A nanobody against a Bifidobacterium WGR domain-containing protein

The starting design is a 120-residue nanobody that sits against several strands and a loop of a WGR domain-containing protein from Bifidobacterium. All structures and binding outcomes here are computed predictions, not measurements.

Target sequence: MAILKHTYKVTIIRTGIGYDIFINEFATDGTRREYERRHHTWALTSHGADRAAQRLISRIKRQNQRDEHPREYTIE

Starting nanobody: QLQLQESGPGLVKPSETLSLTCTVSGGPPMNSWYLYSWIRQPPGKGLEWIGHIVVNLGTRYNPSLKNRVTISVDTSKNQFSLKLSSVTAADTAVYYCARLDYENPSSYSRGQGTLVTVSS

Co-folded model of the target and the binder:
Amino acid sequence: MAILKHTYKVTIIRTGIGYDIFINEFATDGTRREYERRHHTWALTSHGADRAAQRLISRIKRQNQRDEHPREYTIE
Amino acid sequence: QLQLQESGPGLVKPSETLSLTCTVSGGPPMNSWYLYSWIRQPPGKGLEWIGHIVVNLGTRYNPSLKNRVTISVDTSKNQFSLKLSSVTAADTAVYYCARLDYENPSSYSRGQGTLVTVSS
């Protein structure tokens, strides 16, 4: 199974009240961009938005690690 | 060409639910690259953000309208909707729907707006 290299583009924009945070995740096996995923969160303050982005990226990285180190299940 | 069209009753009685639909046409199918928003402008006042939905990713609402707002989407019909419950005269406004590309904010598009009056 190929190990994917993940890159993340973070966009924080002021919308309505507070900030919306978008993370575009790109994964590739080193030859081409294979997958793209979008994630979203929000915060009321600019400082809160920076922290929310960091927390979301950490959660995404943990999920990717679990997915790329297979765990075997039986699903009925 | 992208068009956003608000539709729904122009008159709503106090304590009832204001219900509007926005039909998005002339562009790509609704997807998670955009924020689909509801905004209103009460007479003589500035624009007030009501909330928005990002398809498959979630909703955000103005805290001042908390628990009275529901925004939903039906991608098969290219529509998103607003329900605002327990209305009063303070909810009289021109209501707009809008779409924003979060990676290109200059691409903001807004409908023509529809006046909703809350009156007995």
């Amino acid at each position: 199974m190929a190990i994917l290299k993940h890159t993340y583009k973070v966009t924080i924009i002021r919308t309505g009240i507070g900030y919306d945070i978008f993370i575009n995740e790109f994964a590739t096996d080193g030859t081409r961009r294979e997958y793209e995923r979008r994630h979203h969160t929000w915060a009321l303050t600019s400082h809160g938005a920076d922290r929310a982005a960091q927390r979301l990226i950490s959660r995404i990285k943990r999920q990717n690690q679990r997915d790329e180190h297979p765990r075997e299940y039986t699903i009925e | 060409q992208l068009q956003l069209q608000e539709s729904g009753p122009g008159l709503v009685k106090p304590s009832e639910t204001l219900s509007l639909t926005c039909t998005v046409s002339g562009g790509p199918p609704m997807n998670s690259w955009y924020l689909y928003s509801w905004i209103r402008q009460p007479p003589g006042k500035g624009l007030e953000w009501i909330g928005h939905i990002v398809v498959n990713l979630g909703t955000r609402y103005n805290p001042s309208l908390k628990n009275r707002v529901t925004i939903s989407v039906d991608t098969s019909k290219n529509q998103f909707s607003l329900k605002l419950s327990s209305v009063t005269a303070a909810d009289t406004a021109v209501y707009y729907c809008a779409r924003l590309d979060y990676e290109n904010p200059s691409s903001y598009s807004r409908g023509q707006g529809t006046l909703v009056t809350v009156s007995s």

Numbering runs sequentially along each chain rather than following an antibody scheme. All three of the nanobody's binding loops (CDRs) meet at target F22, through L35, V54 and Y102. On one side, binder H52 and R60 engage target D20, while framework W49 rests on target G16 and I17. On the other, CDR1 reaches target R38, and binder E103 pairs with target K9. Each design below makes swaps in the baseline, the best nanobody so far.

Q: What do W33→N, H52→T and R60→K do? W33 lies against target N24, E36 and R38, and H52 hydrogen-bonds to target D20. R60 forms a salt bridge with that aspartate, hydrogen-bonds to target T15 and I17, and leans on target W42.

A: Predicted binding is far weaker, and the model cannot place the nanobody reliably. Lysine keeps the charge but lacks arginine's broad hydrogen-bonding group, which may matter, as may the two lost rings.

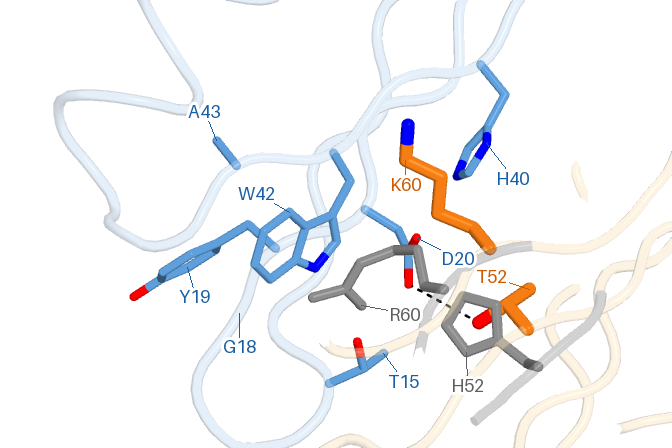
R60→K and H52→T near target T15, D20 and W42, with old side chains gray, new ones orange and target residues blue. Only one of the repeated predictions is pictured each time, with dashes for its possible hydrogen bonds; the text follows the consensus of the predictions, so the two can differ.

Q: What about two acidic swaps, S32→D and L57→E? S32 hydrogen-bonds to target R38, and L57, in CDR2, lies along target R38, H39 and H40.

A: Predicted affinity is much lower, with no dependable structure to inspect. An acid can pair with arginine, but that may not repay the loss of leucine's nonpolar surface.

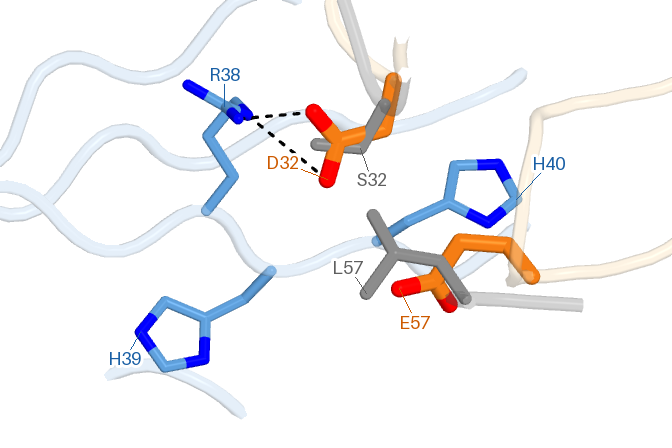
L57→E and S32→D beside target R38, H39 and H40.

Q: How do R60→F, Y102→W and E103→S fare? R60 bridges to target D20. In CDR3, Y102 touches target F22, E103 pairs with target K9, and both hydrogen-bond to target N24.

A: By the model, this design is far less likely to bind, and its placement is uncertain. Removing the charges behind both salt bridges is a plausible cause.

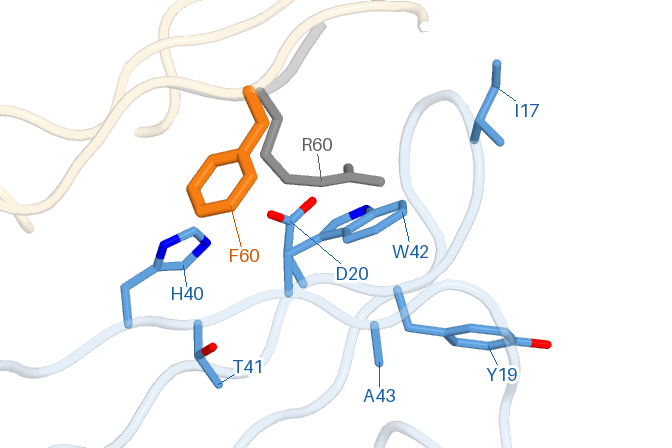
R60→F near target I17, D20 and W42.

Q: What happens with L35→F and L100→I? L35, in CDR1, contacts target F22, while L100, in CDR3, grazes target I13 and T15.

A: Predicted binding weakens sharply, and no clear pose emerges. Both swaps stay hydrophobic, so size or shape is the likelier problem.

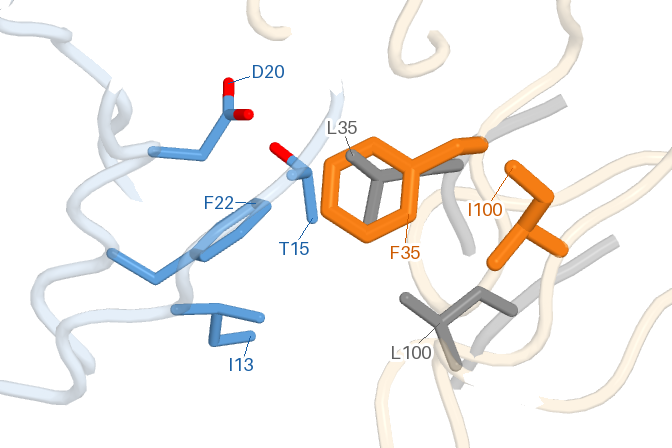
L35→F and L100→I near target I13, T15 and F22.

Q: And V54→I with Y102→I? Both old residues touch target F22, and the tyrosine also hydrogen-bonds to target N24.

A: Predicted affinity is higher, and both swaps enter the baseline. The isoleucines keep contact with target F22, while I54 adds target H40 and I102 adds target I13. Binder L57 now reaches target F22 too, and binder L35 meets target T15. Broader nonpolar contact seems to outweigh the lost hydrogen bond, though neither swap is tested alone.

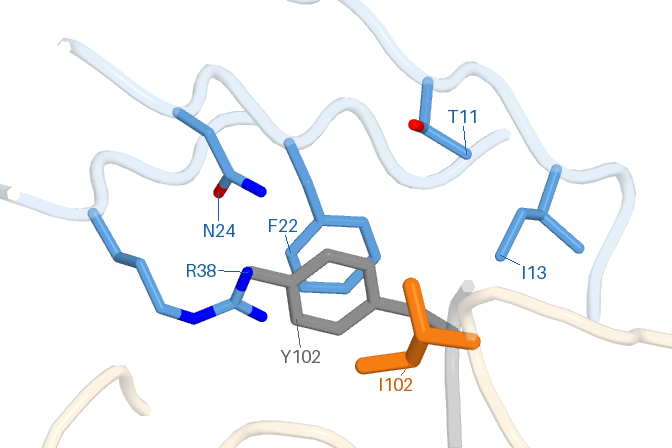
Y102→I among target I13, F22 and N24.

Q: What comes of W33→D, R60→I and P105→M? W33 covers target N24 and R38, R60 holds target T15, I17, D20 and W42, and P105 has no consistent partner.

A: The design is much less likely to bind, by the model, which finds no convincing arrangement. Isoleucine cannot supply arginine's polar bonds, nor aspartate tryptophan's flat face, and either could explain it.

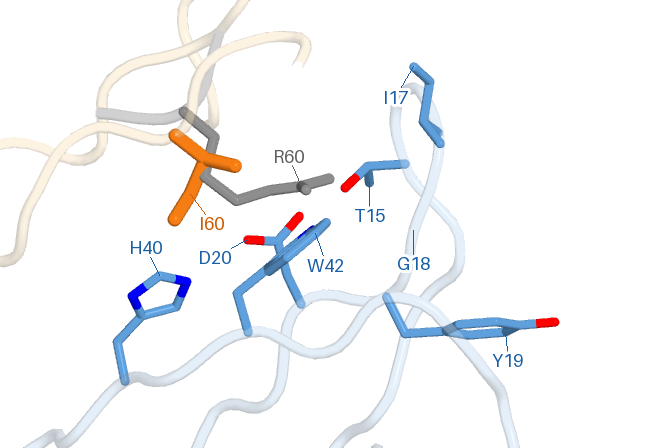
R60→I near target T15, D20 and W42.

Q: What do S32→G, T59→I and S107→D bring? S32 hydrogen-bonds to target R38 through both backbone and side chain. The other two make no lasting contact.

A: Predicted binding is stronger, so all three are carried forward. G32 keeps the backbone bond, and I59 and D107 stay off the interface. Binder L35 loosens from target T15, and binder R60 loses its bond to that residue's backbone and its packing against target D20, though the salt bridge remains. These contacts do not explain the gain.

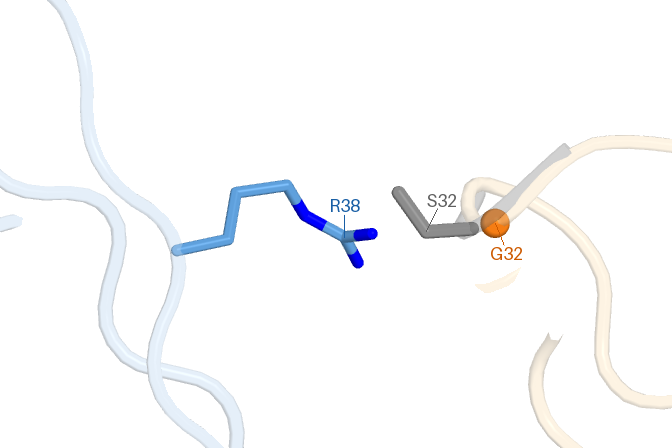
S32→G beside target R38.

Q: How about L35→K, I102→V and E103→D? L35 only brushes target T15, I102 sits against target I13 and F22, and E103 pairs with target K9.

A: Predicted affinity drops steeply, leaving the pose unresolved. The shorter CDR3 side chains may fall short of their partners, or lysine may put a charge somewhere too enclosed.

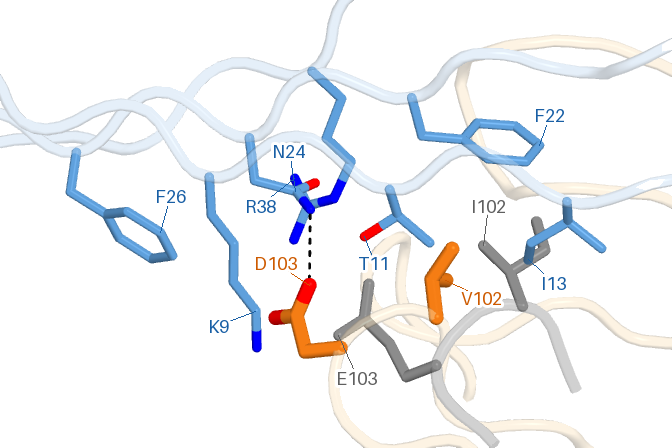
E103→D and I102→V near target K9, I13 and F22.

Q: What follows from G32→Q, W33→M and I54→N? The G32 backbone bonds to target R38, W33 rests on target N24 and R38, and I54 touches target F22 and H40.

A: Much weaker predicted binding follows, without a trustworthy structure. Polar asparagine probably suits the aromatic patch poorly, although the CDR1 swaps could contribute.

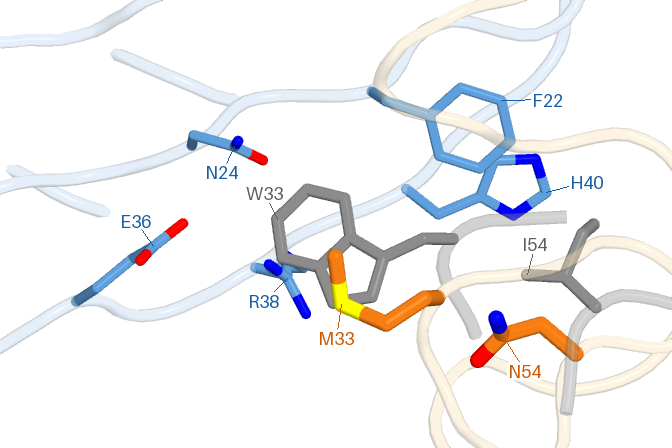
W33→M and I54→N near target F22, R38 and H40.

Q: What if G32→D comes with I54→V and I102→Y, which restore two starting residues? G32 bonds to target R38, and the isoleucines span target I13, F22 and H40.

A: Predicted affinity is lower, so the baseline stands. D32 gains a salt bridge to target R38, but V54 and Y102 contact only target F22. Binder L57 slips off target F22 and H39, even as binder L35 and R60 recover some contacts. The isoleucines' coverage appears to be worth more than the added charge pair.

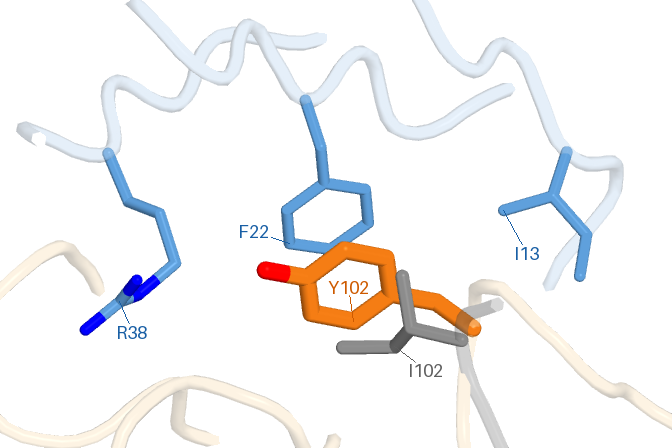
I102→Y near target I13, F22 and R38.

Q: Where do W33→Q, I54→Y and L57→G lead? W33 meets target N24 and R38, while I54 and L57 together cover target F22 and target R38 through H40.

A: The model rates binding far less likely and settles on no position. Glycine removes leucine's side chain entirely, tyrosine may crowd its site, and glutamine offers less surface than tryptophan.

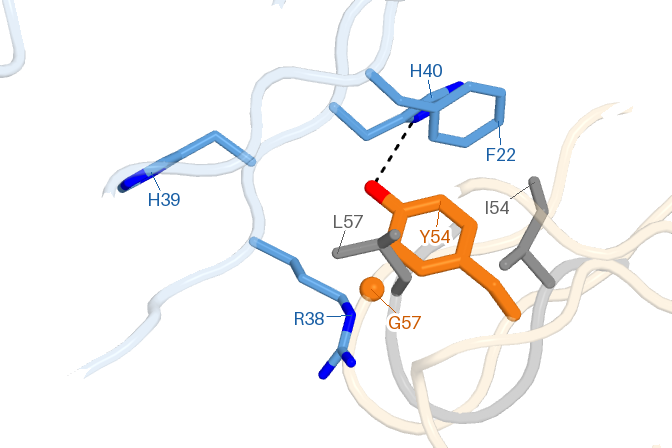
I54→Y and L57→G by target F22, R38, H39 and H40.

Q: What is the effect of L35→S and E103→P? L35 lightly touches target T15, and E103 forms the salt bridge to target K9.

A: Predicted binding is far weaker, and the new contacts cannot be read reliably. Proline cannot pair with lysine and may bend CDR3, while serine may leave a gap.

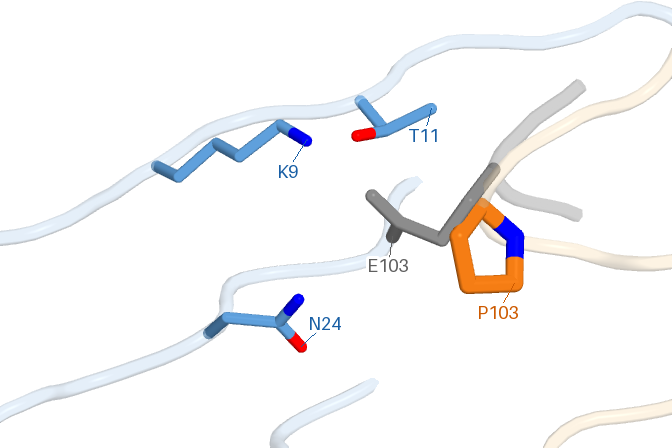
E103→P near target K9, T11 and N24.

Q: What about M30→I in CDR1 and V55→P in CDR2? Neither old residue is in regular contact with the target.

A: Predicted affinity rises, and both swaps join the baseline. Neither new residue engages the target, so contacts offer no explanation. The swaps might steady the loops that carry binder W33, I54 and L57.

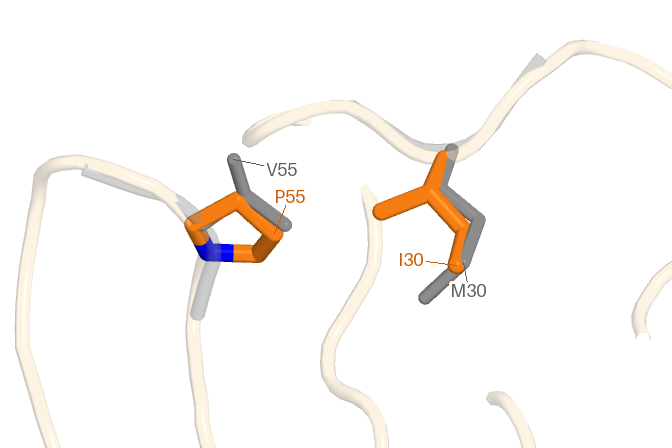
M30→I and V55→P, with no target residue close enough to draw.

Q: How do I54→F and L57→E turn out? Both old residues lie against target F22 and H40, and L57 also reaches target R38 and H39.

A: Predicted binding is much weaker, with no reliable placement. As in earlier designs, a ring at binder position 54 may be too bulky, and a charge at 57 may spoil the nonpolar fit.

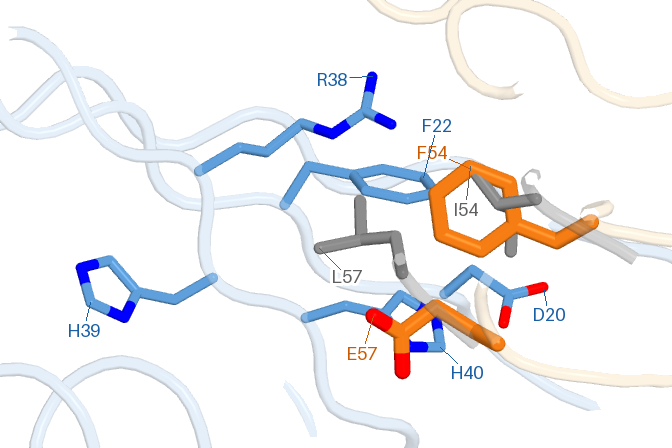
I54→F and L57→E near target F22, R38 and H40.

Q: What happens with G58→E and R60→Q? G58 skims target H40, and R60 engages target T15, I17, D20 and W42.

A: By the model, binding is far less likely and the pose is in doubt. Removing a positive charge and adding a negative one probably works against target D20.

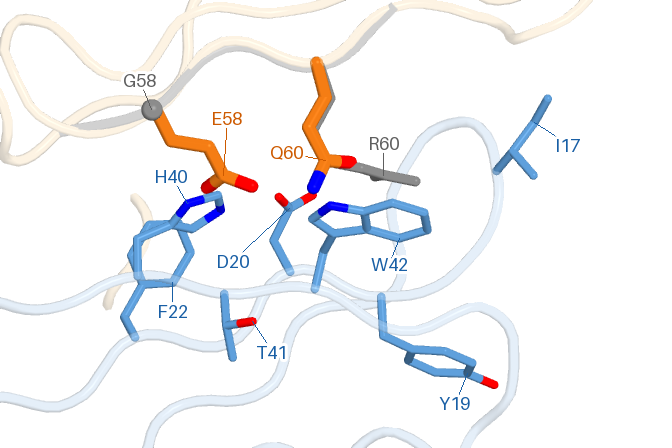
R60→Q and G58→E laid onto the baseline's pose, near target D20, H40 and W42.

Q: And G32→R, I54→P and E103→D? G32 bonds to target R38, I54 contacts target F22 and H40, and E103 pairs with target K9.

A: Predicted affinity is far lower, and the complex is poorly defined. Arginine may repel target R38, proline may distort CDR2, and aspartate may lack the reach.

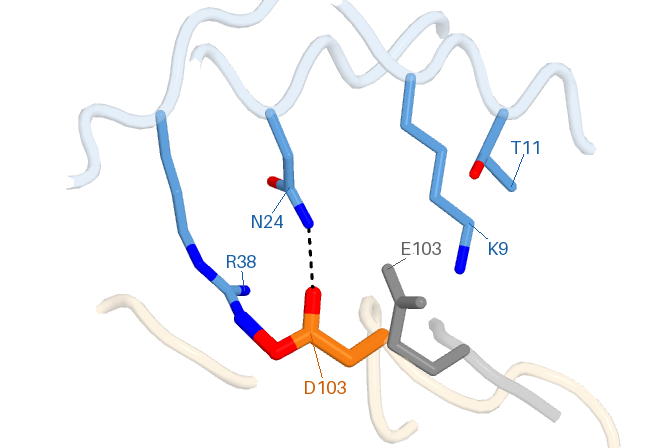
E103→D near target K9, T11 and N24.

The best design overall carries M30→I, S32→G, V54→I, V55→P, T59→I, Y102→I and S107→D. Its predicted binding is far stronger than the starting design's, though its modelled interface is only moderately confident.

Final nanobody: QLQLQESGPGLVKPSETLSLTCTVSGGPPINGWYLYSWIRQPPGKGLEWIGHIIPNLGIRYNPSLKNRVTISVDTSKNQFSLKLSSVTAADTAVYYCARLDIENPSDYSRGQGTLVTVSS

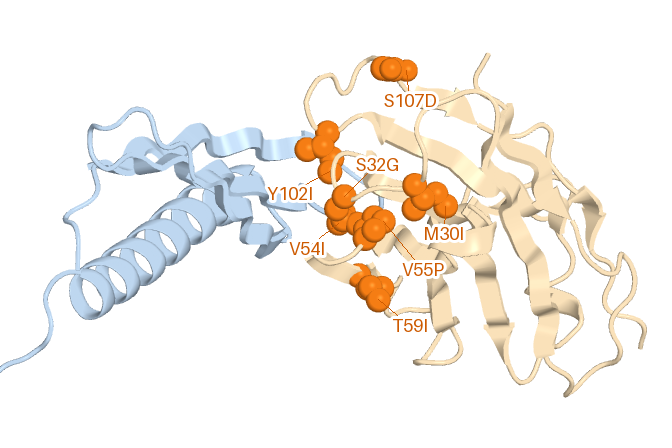
The final complex, target pale blue and binder pale orange, with side chains that differ from the start as orange spheres.

For this target, the predictions favor medium-sized, branched nonpolar side chains around target F22: binder I54, L57 and I102, with L100 and P105 helping to cover target I13. They also favor keeping the flanking polar anchors, binder R60 and H52 at target D20 and binder E103 at target K9. Binder W33 and the G32 backbone hold target R38, and W49, never varied, covers the target loop.

Because the swaps come in groups, single-position lessons remain inferences. Still, the predictions argue against replacing binder W33, L35, R60 or E103, against aromatic, polar or proline residues at 54, and against glutamate or glycine at 57. They favor preserving those residues that anchor the interface, refining the nonpolar fit between them, and exploring loop positions just outside it.